# Modifying a nanobody against TonB

The target was the energy transducer TonB from *Moraxella atlantae*.

Target sequence: MAQNNESIKFGNGDAAWKTKPNLNFSGNLARIIEVQNLSNMKVQLHVNDKGKINSVMITRSSGNAQVDSAVSQRLRSAKLKPFIRNGVAVSGIGNLTIQLH

Starting nanobody, numbered sequentially along the chain: QVQLVESGGGLVQAEGSLRLSCLVSGDIFFFGVLGWYRQAPGKQREFVARITIVGGTLYADSVRGRFTISKDNSKKTLYLQMGSLQPEDTAVYYCRLKGDAVYWGQGTQVTVSS

Backbone model:
């Protein structure tokens, strides 16, 4: 069968954001991130050919469910510039690290 | 391609001040922990300061109270305001961004004369 797997793989350094995620937390979340010994979080994004993030899958938890949920929500509210391959917009799969420390 | 470009180093008398800048190309700026490190001749590179994505700061004991790390998100620029400089602060200062990978700038020389 013809290829259905035209997604571009991308990482933190490759992403071009149309709408940047706001990861400047305040209040209790900021305190949790500053004082707890959290792991750096890893996520996988599935991005359609319009730059919309269709899913955010956590591949490595921070160790705090409230932080995990907040970061995921902020990522789902962001949007990437569409990926272009040979002049055509395509989907992307991104593996990102969110450095909490 | 992520690039970190330091500026603001130079020769200064003891008790003087300098402000270092690090311009970061790319949106990785918003996801990483940004920091300053320094390396004096014949020594290992050592931590100076870092700032988290939420703006929390941490300083090496040797610089606490004298140096201030900050960032300007609109300019994708990291700063180090250095005050009360001493000859022991003489080093090459490096900007560092920790994300999926670690990115380093080329360094900027700071020389503090007595």
């Amino acid at each position: 069968m013809a290829q259905n797997n035209e997604s571009i793989k991308f990482g933190n350094g490759d992403a071009a954001w149309k709408t940047k995620p706001n990861l400047n937390f305040s209040g209790n979340l900021a305190r949790i991130i500053e004082v707890q010994n959290l792991s750096n979080m890893k996520v996988q994004l599935h991005v359609n050919d319009k730059g919309k993030i269709n899913s955010v899958m956590i591949t490595r938890s921070s160790g705090n469910a409230q932080v995990d949920s907040a970061v995921s929500q902020r990522l789902r509210s962001a949007k990437l510039k569409p990926f272009i391959r040979n002049g055509v917009a395509v989907s992307g799969i991104g593996n990102l690290t969110i450095q909490l420390h | 391609q992520v690039q970190l470009v330091e500026s603001g180093g130079g020769l200064v008398q003891a008790e003087g001040s300098l402000r270092l800048s690090c311009l970061v190309s790319g949106d990785i700026f918003f996801f990483g922990v940004l920091g300053w490190y320094r390396q004096a001749p014949g020594k290992q590179r050592e931590f100076v300061a870092r700032i988290t994505i939420v703006g929390g700061t941490l300083y090496a004991d040797s610089v606490r109270g004298r140096f201030t790390i900050s960032k300007d998100n609109s300019k994708k620029t990291l700063y180090l305001q250095m005050g009360s400089l001493q000859p022991e602060d003489t080093a090459v200062y490096y900007c560092r961004l920790k994300g999926d990978a670690v990115y380093w700038g080329q360094g900027t020389q700071v020389t503090v004369s007595s």

All structures and binding outcomes here were predicted by computer rather than measured.

## 1. Gly56→Ala

According to the prediction, Gly56→Ala in the binder's CDR2 loop weakened its hold on the target. Glycine had only grazed target Glu34, yet adding a methyl group left no reliable model of the complex. The position may have needed glycine's compactness or backbone freedom. The starting sequence remained the working design.

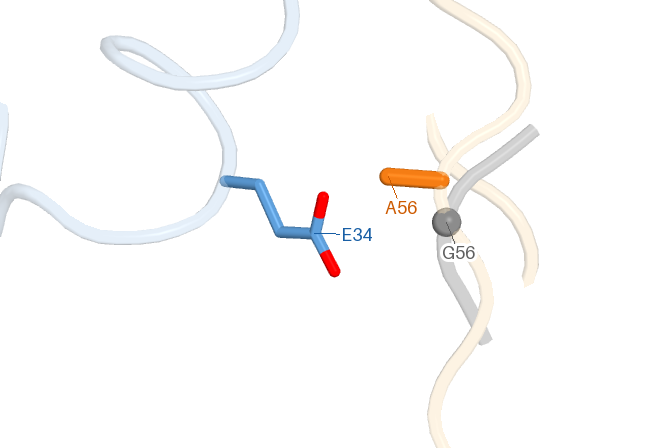
Gly56→Ala beside target Glu34, with the old side chain gray, the new one orange and target residues blue. Dashes in these pictures mark polar contacts in a single prediction; the text follows the consensus of the predictions, so the two can differ.

## 2. Val33→Ser

The predicted affinity of the CDR1 variant Val33→Ser decreased. Valine had rested against target Gln99 and His101, and the smaller, polar serine probably could not replace that packing. The variant could not be placed with confidence and was dropped.

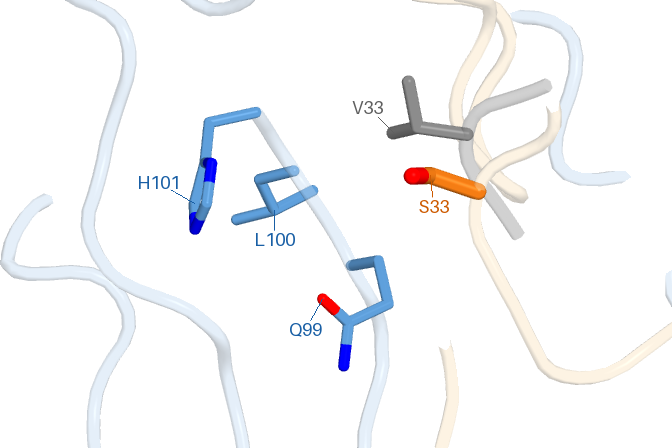
Val33→Ser with target Gln99, Leu100 and His101.

## 3. Ile53→Val

Ile53→Val, in CDR2, was expected to weaken binding. Isoleucine had made a hydrophobic contact with target Leu23. Valine is just one carbon shorter, but it gave no dependable binding geometry, so the cause was unclear. Isoleucine stayed.

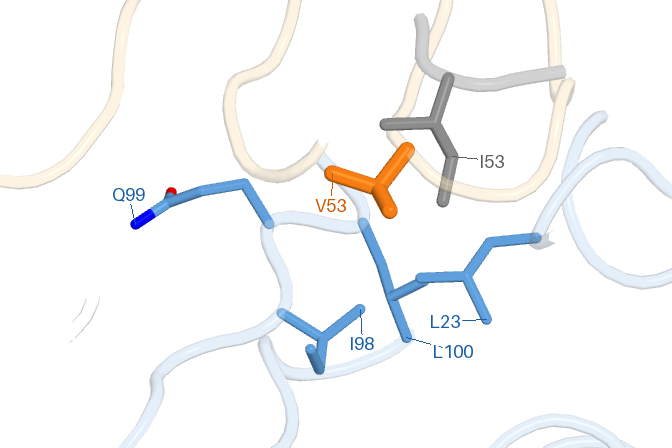
Ile53→Val with target Leu23, Ile98, Gln99 and Leu100.

## 4. Asp27→Pro

Judged against the working design, Asp27→Pro in CDR1 conferred diminished predicted binding. Aspartate had lain against target Trp17 and hydrogen-bonded to its backbone. Proline's side chain cannot make that bond and also constrains the loop, either of which could explain why the model became uncertain. The swap was discarded.

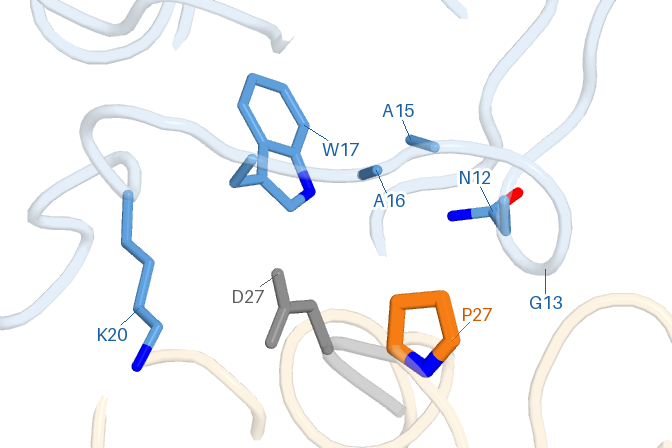
Asp27→Pro near target Asn12, Trp17 and Lys20.

## 5. Phe30→Gly and Gly56→Ser

In the prediction, Phe30→Gly with Gly56→Ser made the binder worse at holding TonB. The first swap removed a CDR1 ring that had leaned on target Lys20, and the second added a side chain near target Glu34. No reliable complex emerged, and the two effects could not be separated. Neither swap was kept.

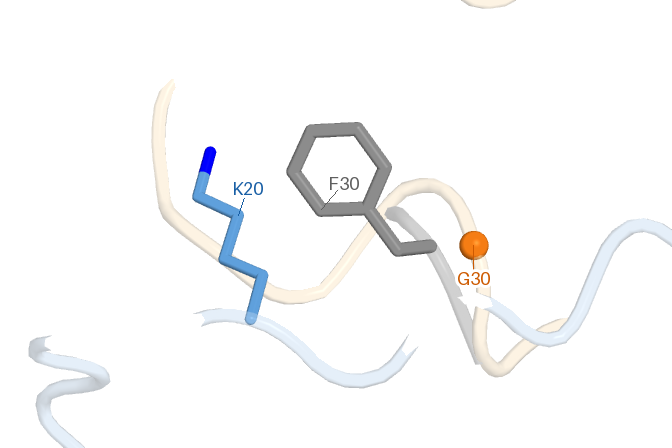
Phe30→Gly beside target Lys20.

## 6. Thr52→Ser and Gly99→Ser

With Thr52→Ser in CDR2 and Gly99→Ser in CDR3, computed affinity increased. Thr52 had only brushed target Leu100, whereas Ser52 donated a hydrogen bond to target Glu34. The binder's Gly99 had bonded through its backbone to target Gln99, whereas Ser99 made only light contact with target Asn12, Thr97 and Gln99. The new bond to Glu34 may have helped, but neither swap was tested alone. Both entered the working design.

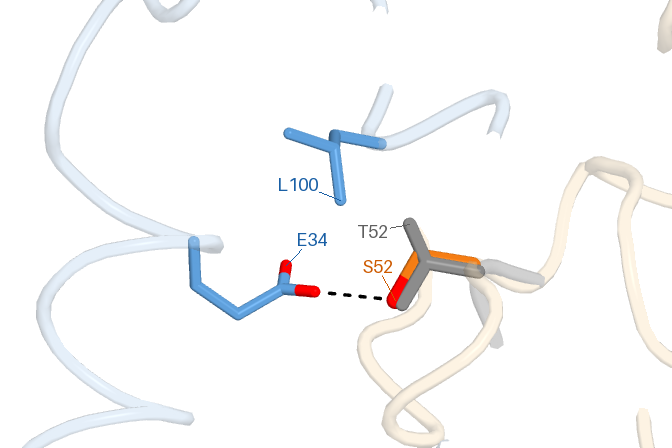
Thr52→Ser with target Glu34 and Leu100.

## 7. Ser99→His

Ser99→His was predicted to weaken binding. Where serine had made little contact, histidine packed against target Thr97 and Gln99 and formed hydrogen bonds with both. The binder's Asp100 also gained a salt bridge to target Lys42.

However, the binder's Ile28 lost target Asn12, and its Val54 lost target Ala30 and Glu34. The larger side chain may have shifted the nanobody, improving local contacts at the expense of the other loops. Serine was retained.

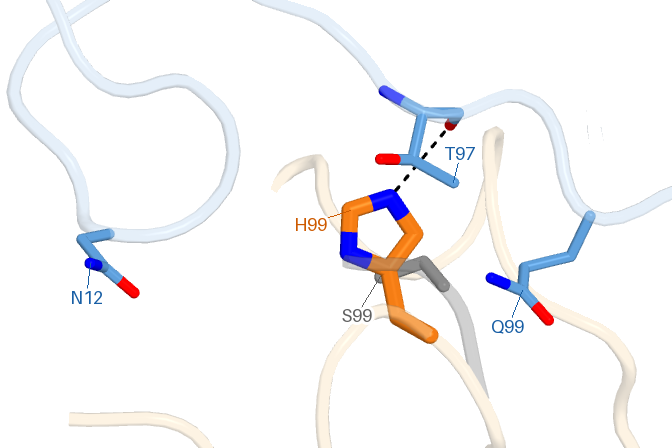
Ser99→His with target Asn12, Thr97 and Gln99.

## 8. Gly56→Leu

Relative to the working design, Gly56→Leu conferred greatly diminished binding in the model, and was rejected. It put a bulky hydrophobic group near the charged target Glu34 and gave no trustworthy complex. Together with the alanine result, this suggested that the position tolerated side chains poorly.

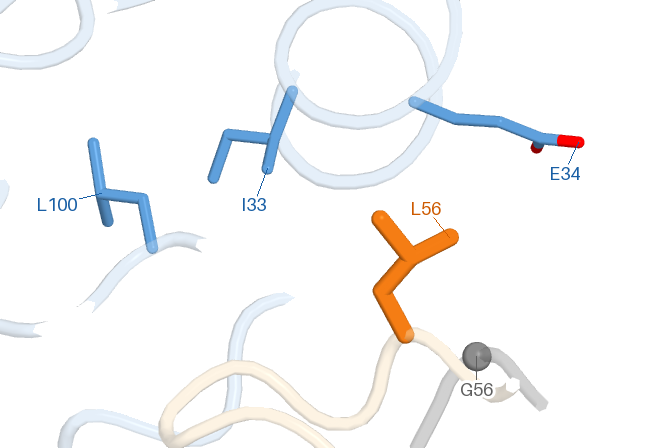
Gly56→Leu with target Ile33, Glu34 and Leu100.

## 9. Phe30→Pro and Asp100→Asn

The prediction for Phe30→Pro with Asp100→Asn was a much poorer hold on the target. Proline replaced the ring against target Lys20, while asparagine removed a CDR3 charge beside target Asn12. The binder's placement became uncertain, and either swap could have been responsible. Both were dropped.

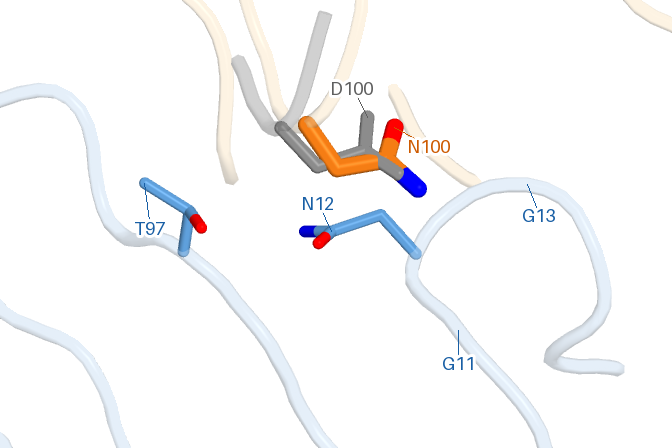
Asp100→Asn with target Gly11, Asn12, Gly13 and Thr97.

## 10. Ile53→His

The Ile53→His variant's predicted affinity fell sharply. A polar imidazole ring was probably a poor substitute for the aliphatic group against target Leu23, although no reliable structure was available to show this. The working design was unchanged.

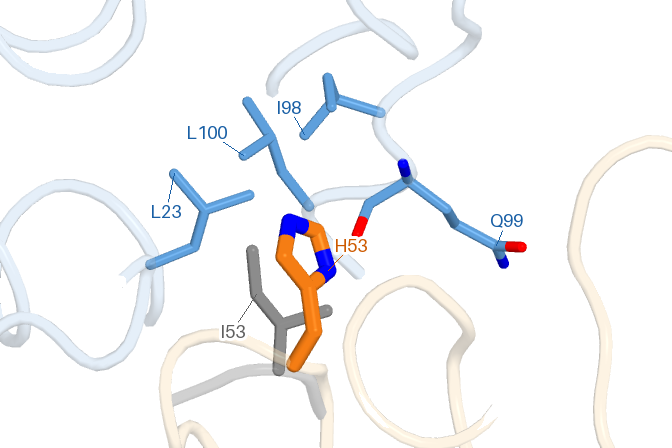
Ile53→His with target Leu23, Ile98, Gln99 and Leu100.

## 11. Phe30→Met and Phe31→Gly

Phe30→Met with Phe31→Gly was expected to weaken binding greatly. Phe30 had touched target Lys20, while Phe31 had occupied a hydrophobic patch formed by target Trp17, Pro21, Leu23 and Ile98, its backbone bonded to that of target Gln99. Emptying this patch was a plausible reason for the uncertain model, but methionine may also have contributed. The pair was discarded.

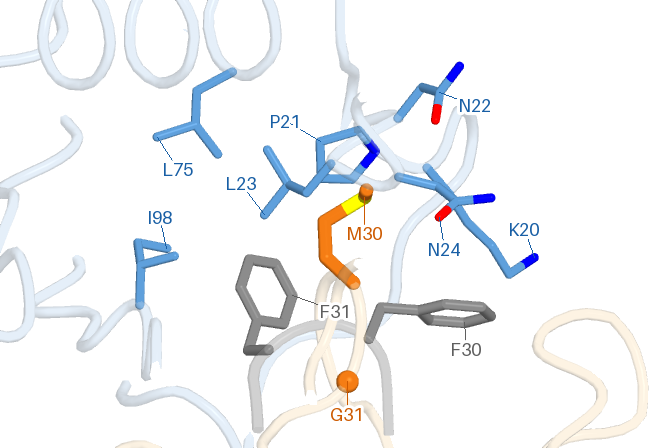
Phe30→Met and Phe31→Gly, superimposed on the earlier design's pose, near target Lys20, Pro21, Leu23 and Ile98.

## 12. Phe31→Tyr

Compared with the working design, Phe31→Tyr gave far weaker predicted binding and was not adopted. Tyrosine adds only a hydroxyl, yet the variant could not be positioned reliably. Among target Trp17, Pro21, Leu23 and Ile98, that hydroxyl may have lacked both space and a hydrogen-bonding partner.

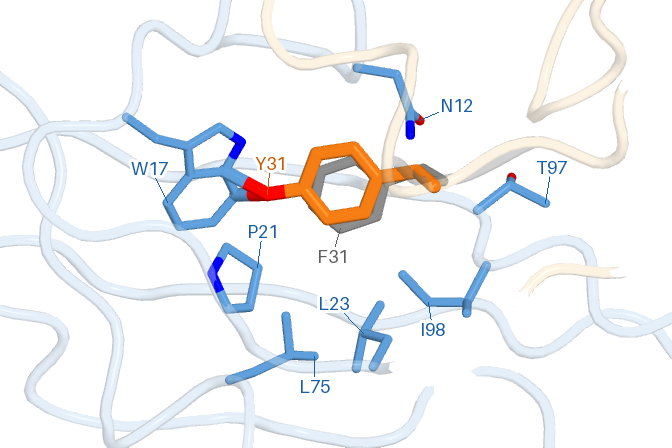
Phe31→Tyr with target Trp17, Pro21, Leu23 and Ile98.

## 13. Ile28→Phe and Ile53→Lys

According to the model, Ile28→Phe with Ile53→Lys made the binder far worse at holding TonB. One swap enlarged a CDR1 residue against target Asn12, and the other brought a charge toward the hydrophobic target Leu23. Crowding or charge burial could have been costly, but no dependable structure distinguished them. Neither swap was carried forward.

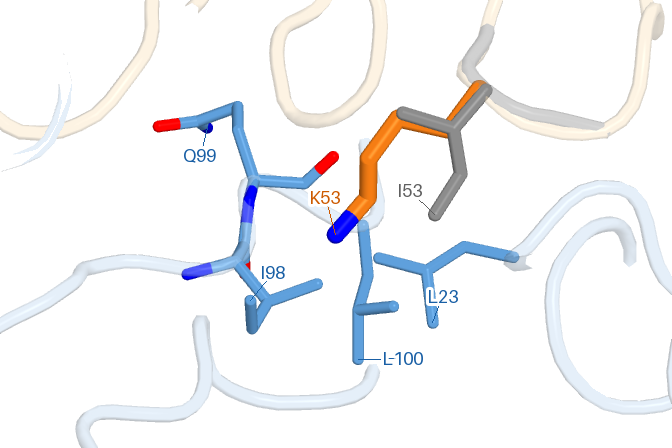
Ile53→Lys, superimposed on the earlier design's pose, with target Leu23, Ile98, Gln99 and Leu100.

## 14. Ile53→Ala

The Ile53→Ala variant's computed affinity increased. Alanine gave up the packing against target Leu23, but its backbone formed a hydrogen bond with that of target Gln99. The binder's Ser52 and Val54 now packed against target Leu100, and its Thr57 took over from Ser52 in bonding to target Glu34. Meanwhile, Phe31 lost target Ile98 and Val33 lost target His101.

A very small side chain seemingly let CDR2 settle against the target backbone. Valine, still branched and tested in an earlier background, may not have been small enough. Ala53 joined the working design.

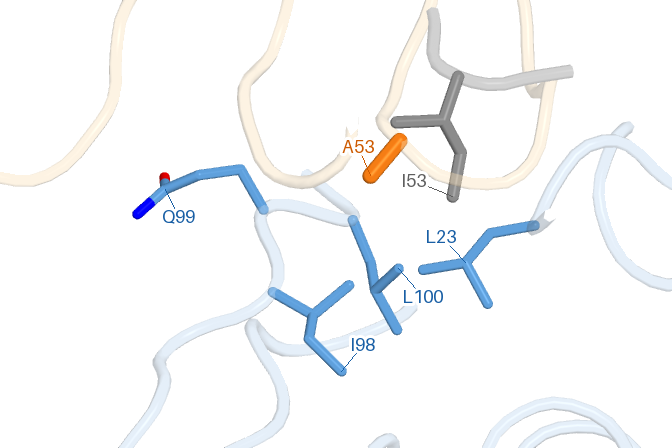
Ile53→Ala with target Leu23, Ile98, Gln99 and Leu100.

## 15. Phe31→Leu

Phe31→Leu was predicted to strengthen binding greatly. Phenylalanine had packed against target Trp17, Pro21 and Leu23. Leucine instead met Leu96 and Ile98 on the target's strand, preserving the backbone bond to target Gln99. The binder's Phe30 now reached target Trp17, while its Ser99 hydrogen-bonded to target Asn12 and its Asp100 packed against the same residue.

Leucine probably offered a better shape while remaining hydrophobic, unlike the more polar tyrosine or the empty glycine. It was carried forward.

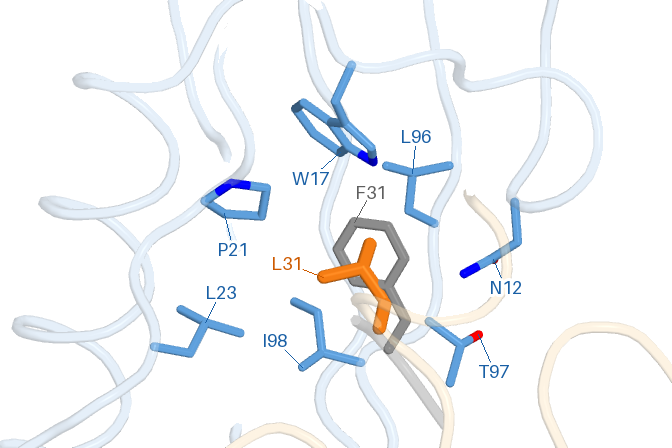
Phe31→Leu with target Trp17, Pro21, Leu23, Leu96 and Ile98.

## 16. Thr57→Ser and Asp100→Ala

Judged against the new working design, Thr57→Ser with Asp100→Ala sharply diminished predicted binding. Thr57 had bonded to target Glu34 through both backbone and side chain, and Asp100 had rested on target Asn12. Although serine kept a hydroxyl, the variant gave no reliable complex. The loss could not be assigned to either swap, and both were rejected.

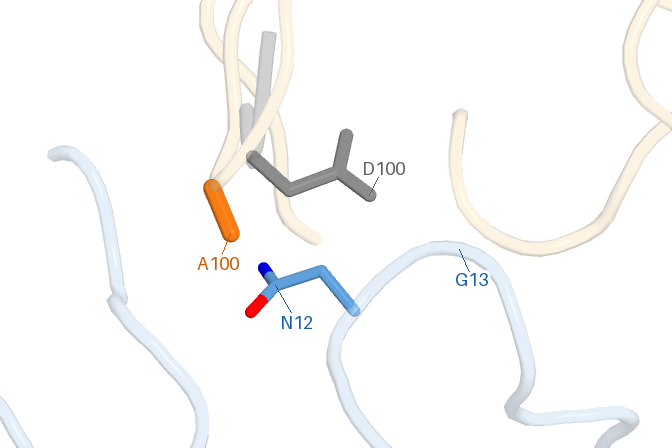
Asp100→Ala with target Asn12 and Gly13.

## 17. Phe30→Arg

In the prediction, Phe30→Arg left the binder much worse at holding the target. The phenyl ring had packed against target Trp17 and Lys20. Arginine removed that ring and placed a positive charge near the lysine, so repulsion may have compounded lost packing. Its position could not be modelled confidently, and phenylalanine stayed.

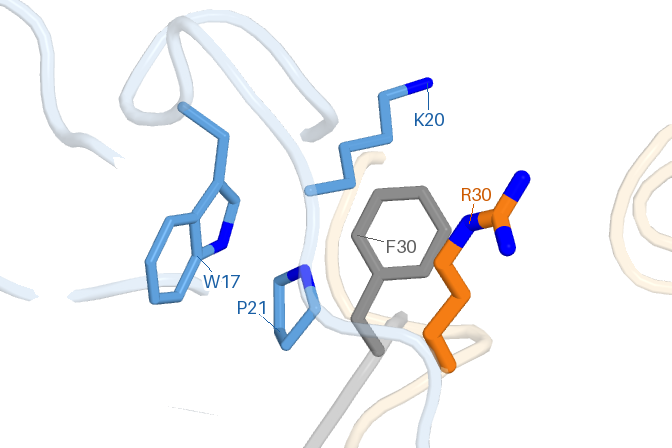
Phe30→Arg with target Trp17, Lys20 and Pro21.

## 18. Phe30→Asp

The Phe30→Asp variant's predicted affinity decreased. Aspartate formed a salt bridge with target Lys20 but lost the contact with target Trp17. The binder's Val2 and Asp27 gained contacts with target Gly11 and Phe10, respectively, yet Leu31 lost target Ile98, Val54 lost target Leu23, and Ser99 lost its bond to target Asn12. A complementary charge appeared less damaging than arginine, but no substitute for the ring. The swap was not kept.

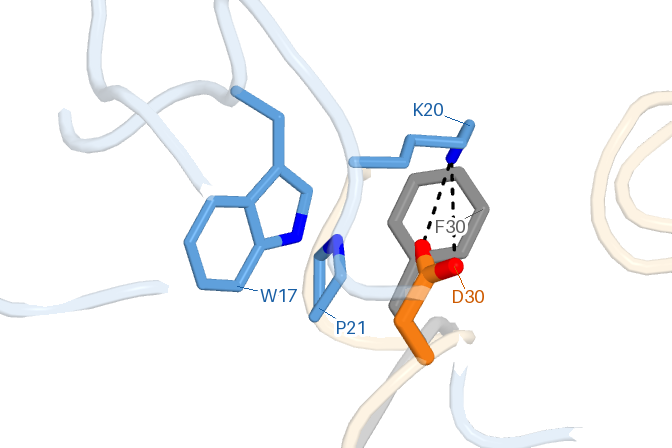
Phe30→Asp with target Trp17, Lys20 and Pro21.

## The resulting design

The best design came from step 15 and carried Phe31→Leu, Thr52→Ser, Ile53→Ala and Gly99→Ser. Its interface was modelled with confidence, and its predicted binding was far better than that of the starting nanobody.

Final sequence: QVQLVESGGGLVQAEGSLRLSCLVSGDIFFLGVLGWYRQAPGKQREFVARISAVGGTLYADSVRGRFTISKDNSKKTLYLQMGSLQPEDTAVYYCRLKSDAVYWGQGTQVTVSS

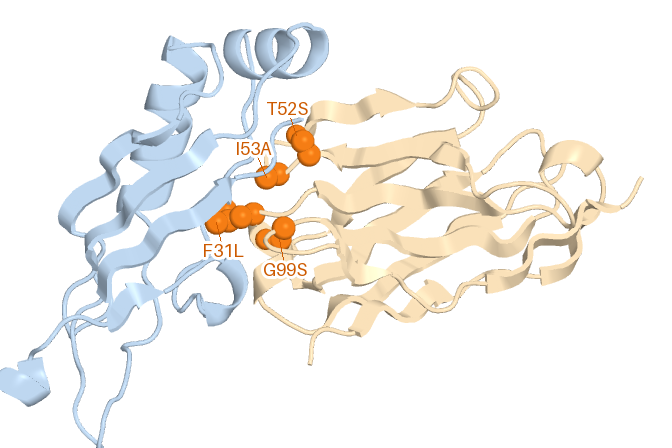
The final complex, with the target pale blue, the binder pale orange and side chains that differ from the start as orange spheres.

## What the predictions favored

The modelled interface centered on target residues Leu96 to Leu100. The predictions favored leucine at binder position 31, against target Leu96 and Ile98, and the small alanine at 53, with both backbones bonded to target Gln99. Val33 packed against that glutamine, while Val54 covered target Leu23, Phe25, Ile33 and Leu100.

Around this center, the preferred binder had an aromatic ring at 30 against target Trp17 and Lys20, and an aspartate at 27 bonded to the Trp17 backbone. Small hydroxyl-bearing residues completed the interface: Ser52 beside target Leu100, Thr57 bonded to target Glu34, and Ser99 bonded to target Asn12. Ile28 and Asp100 also flanked Asn12, though neither was varied alone.

The predictions argued against proline at binder position 27, either charge at 30, tyrosine at 31, serine at 33, branched or bulky residues at 53, side chains at 56 and histidine at 99. An added hydrogen bond or salt bridge was not enough when packing elsewhere was lost.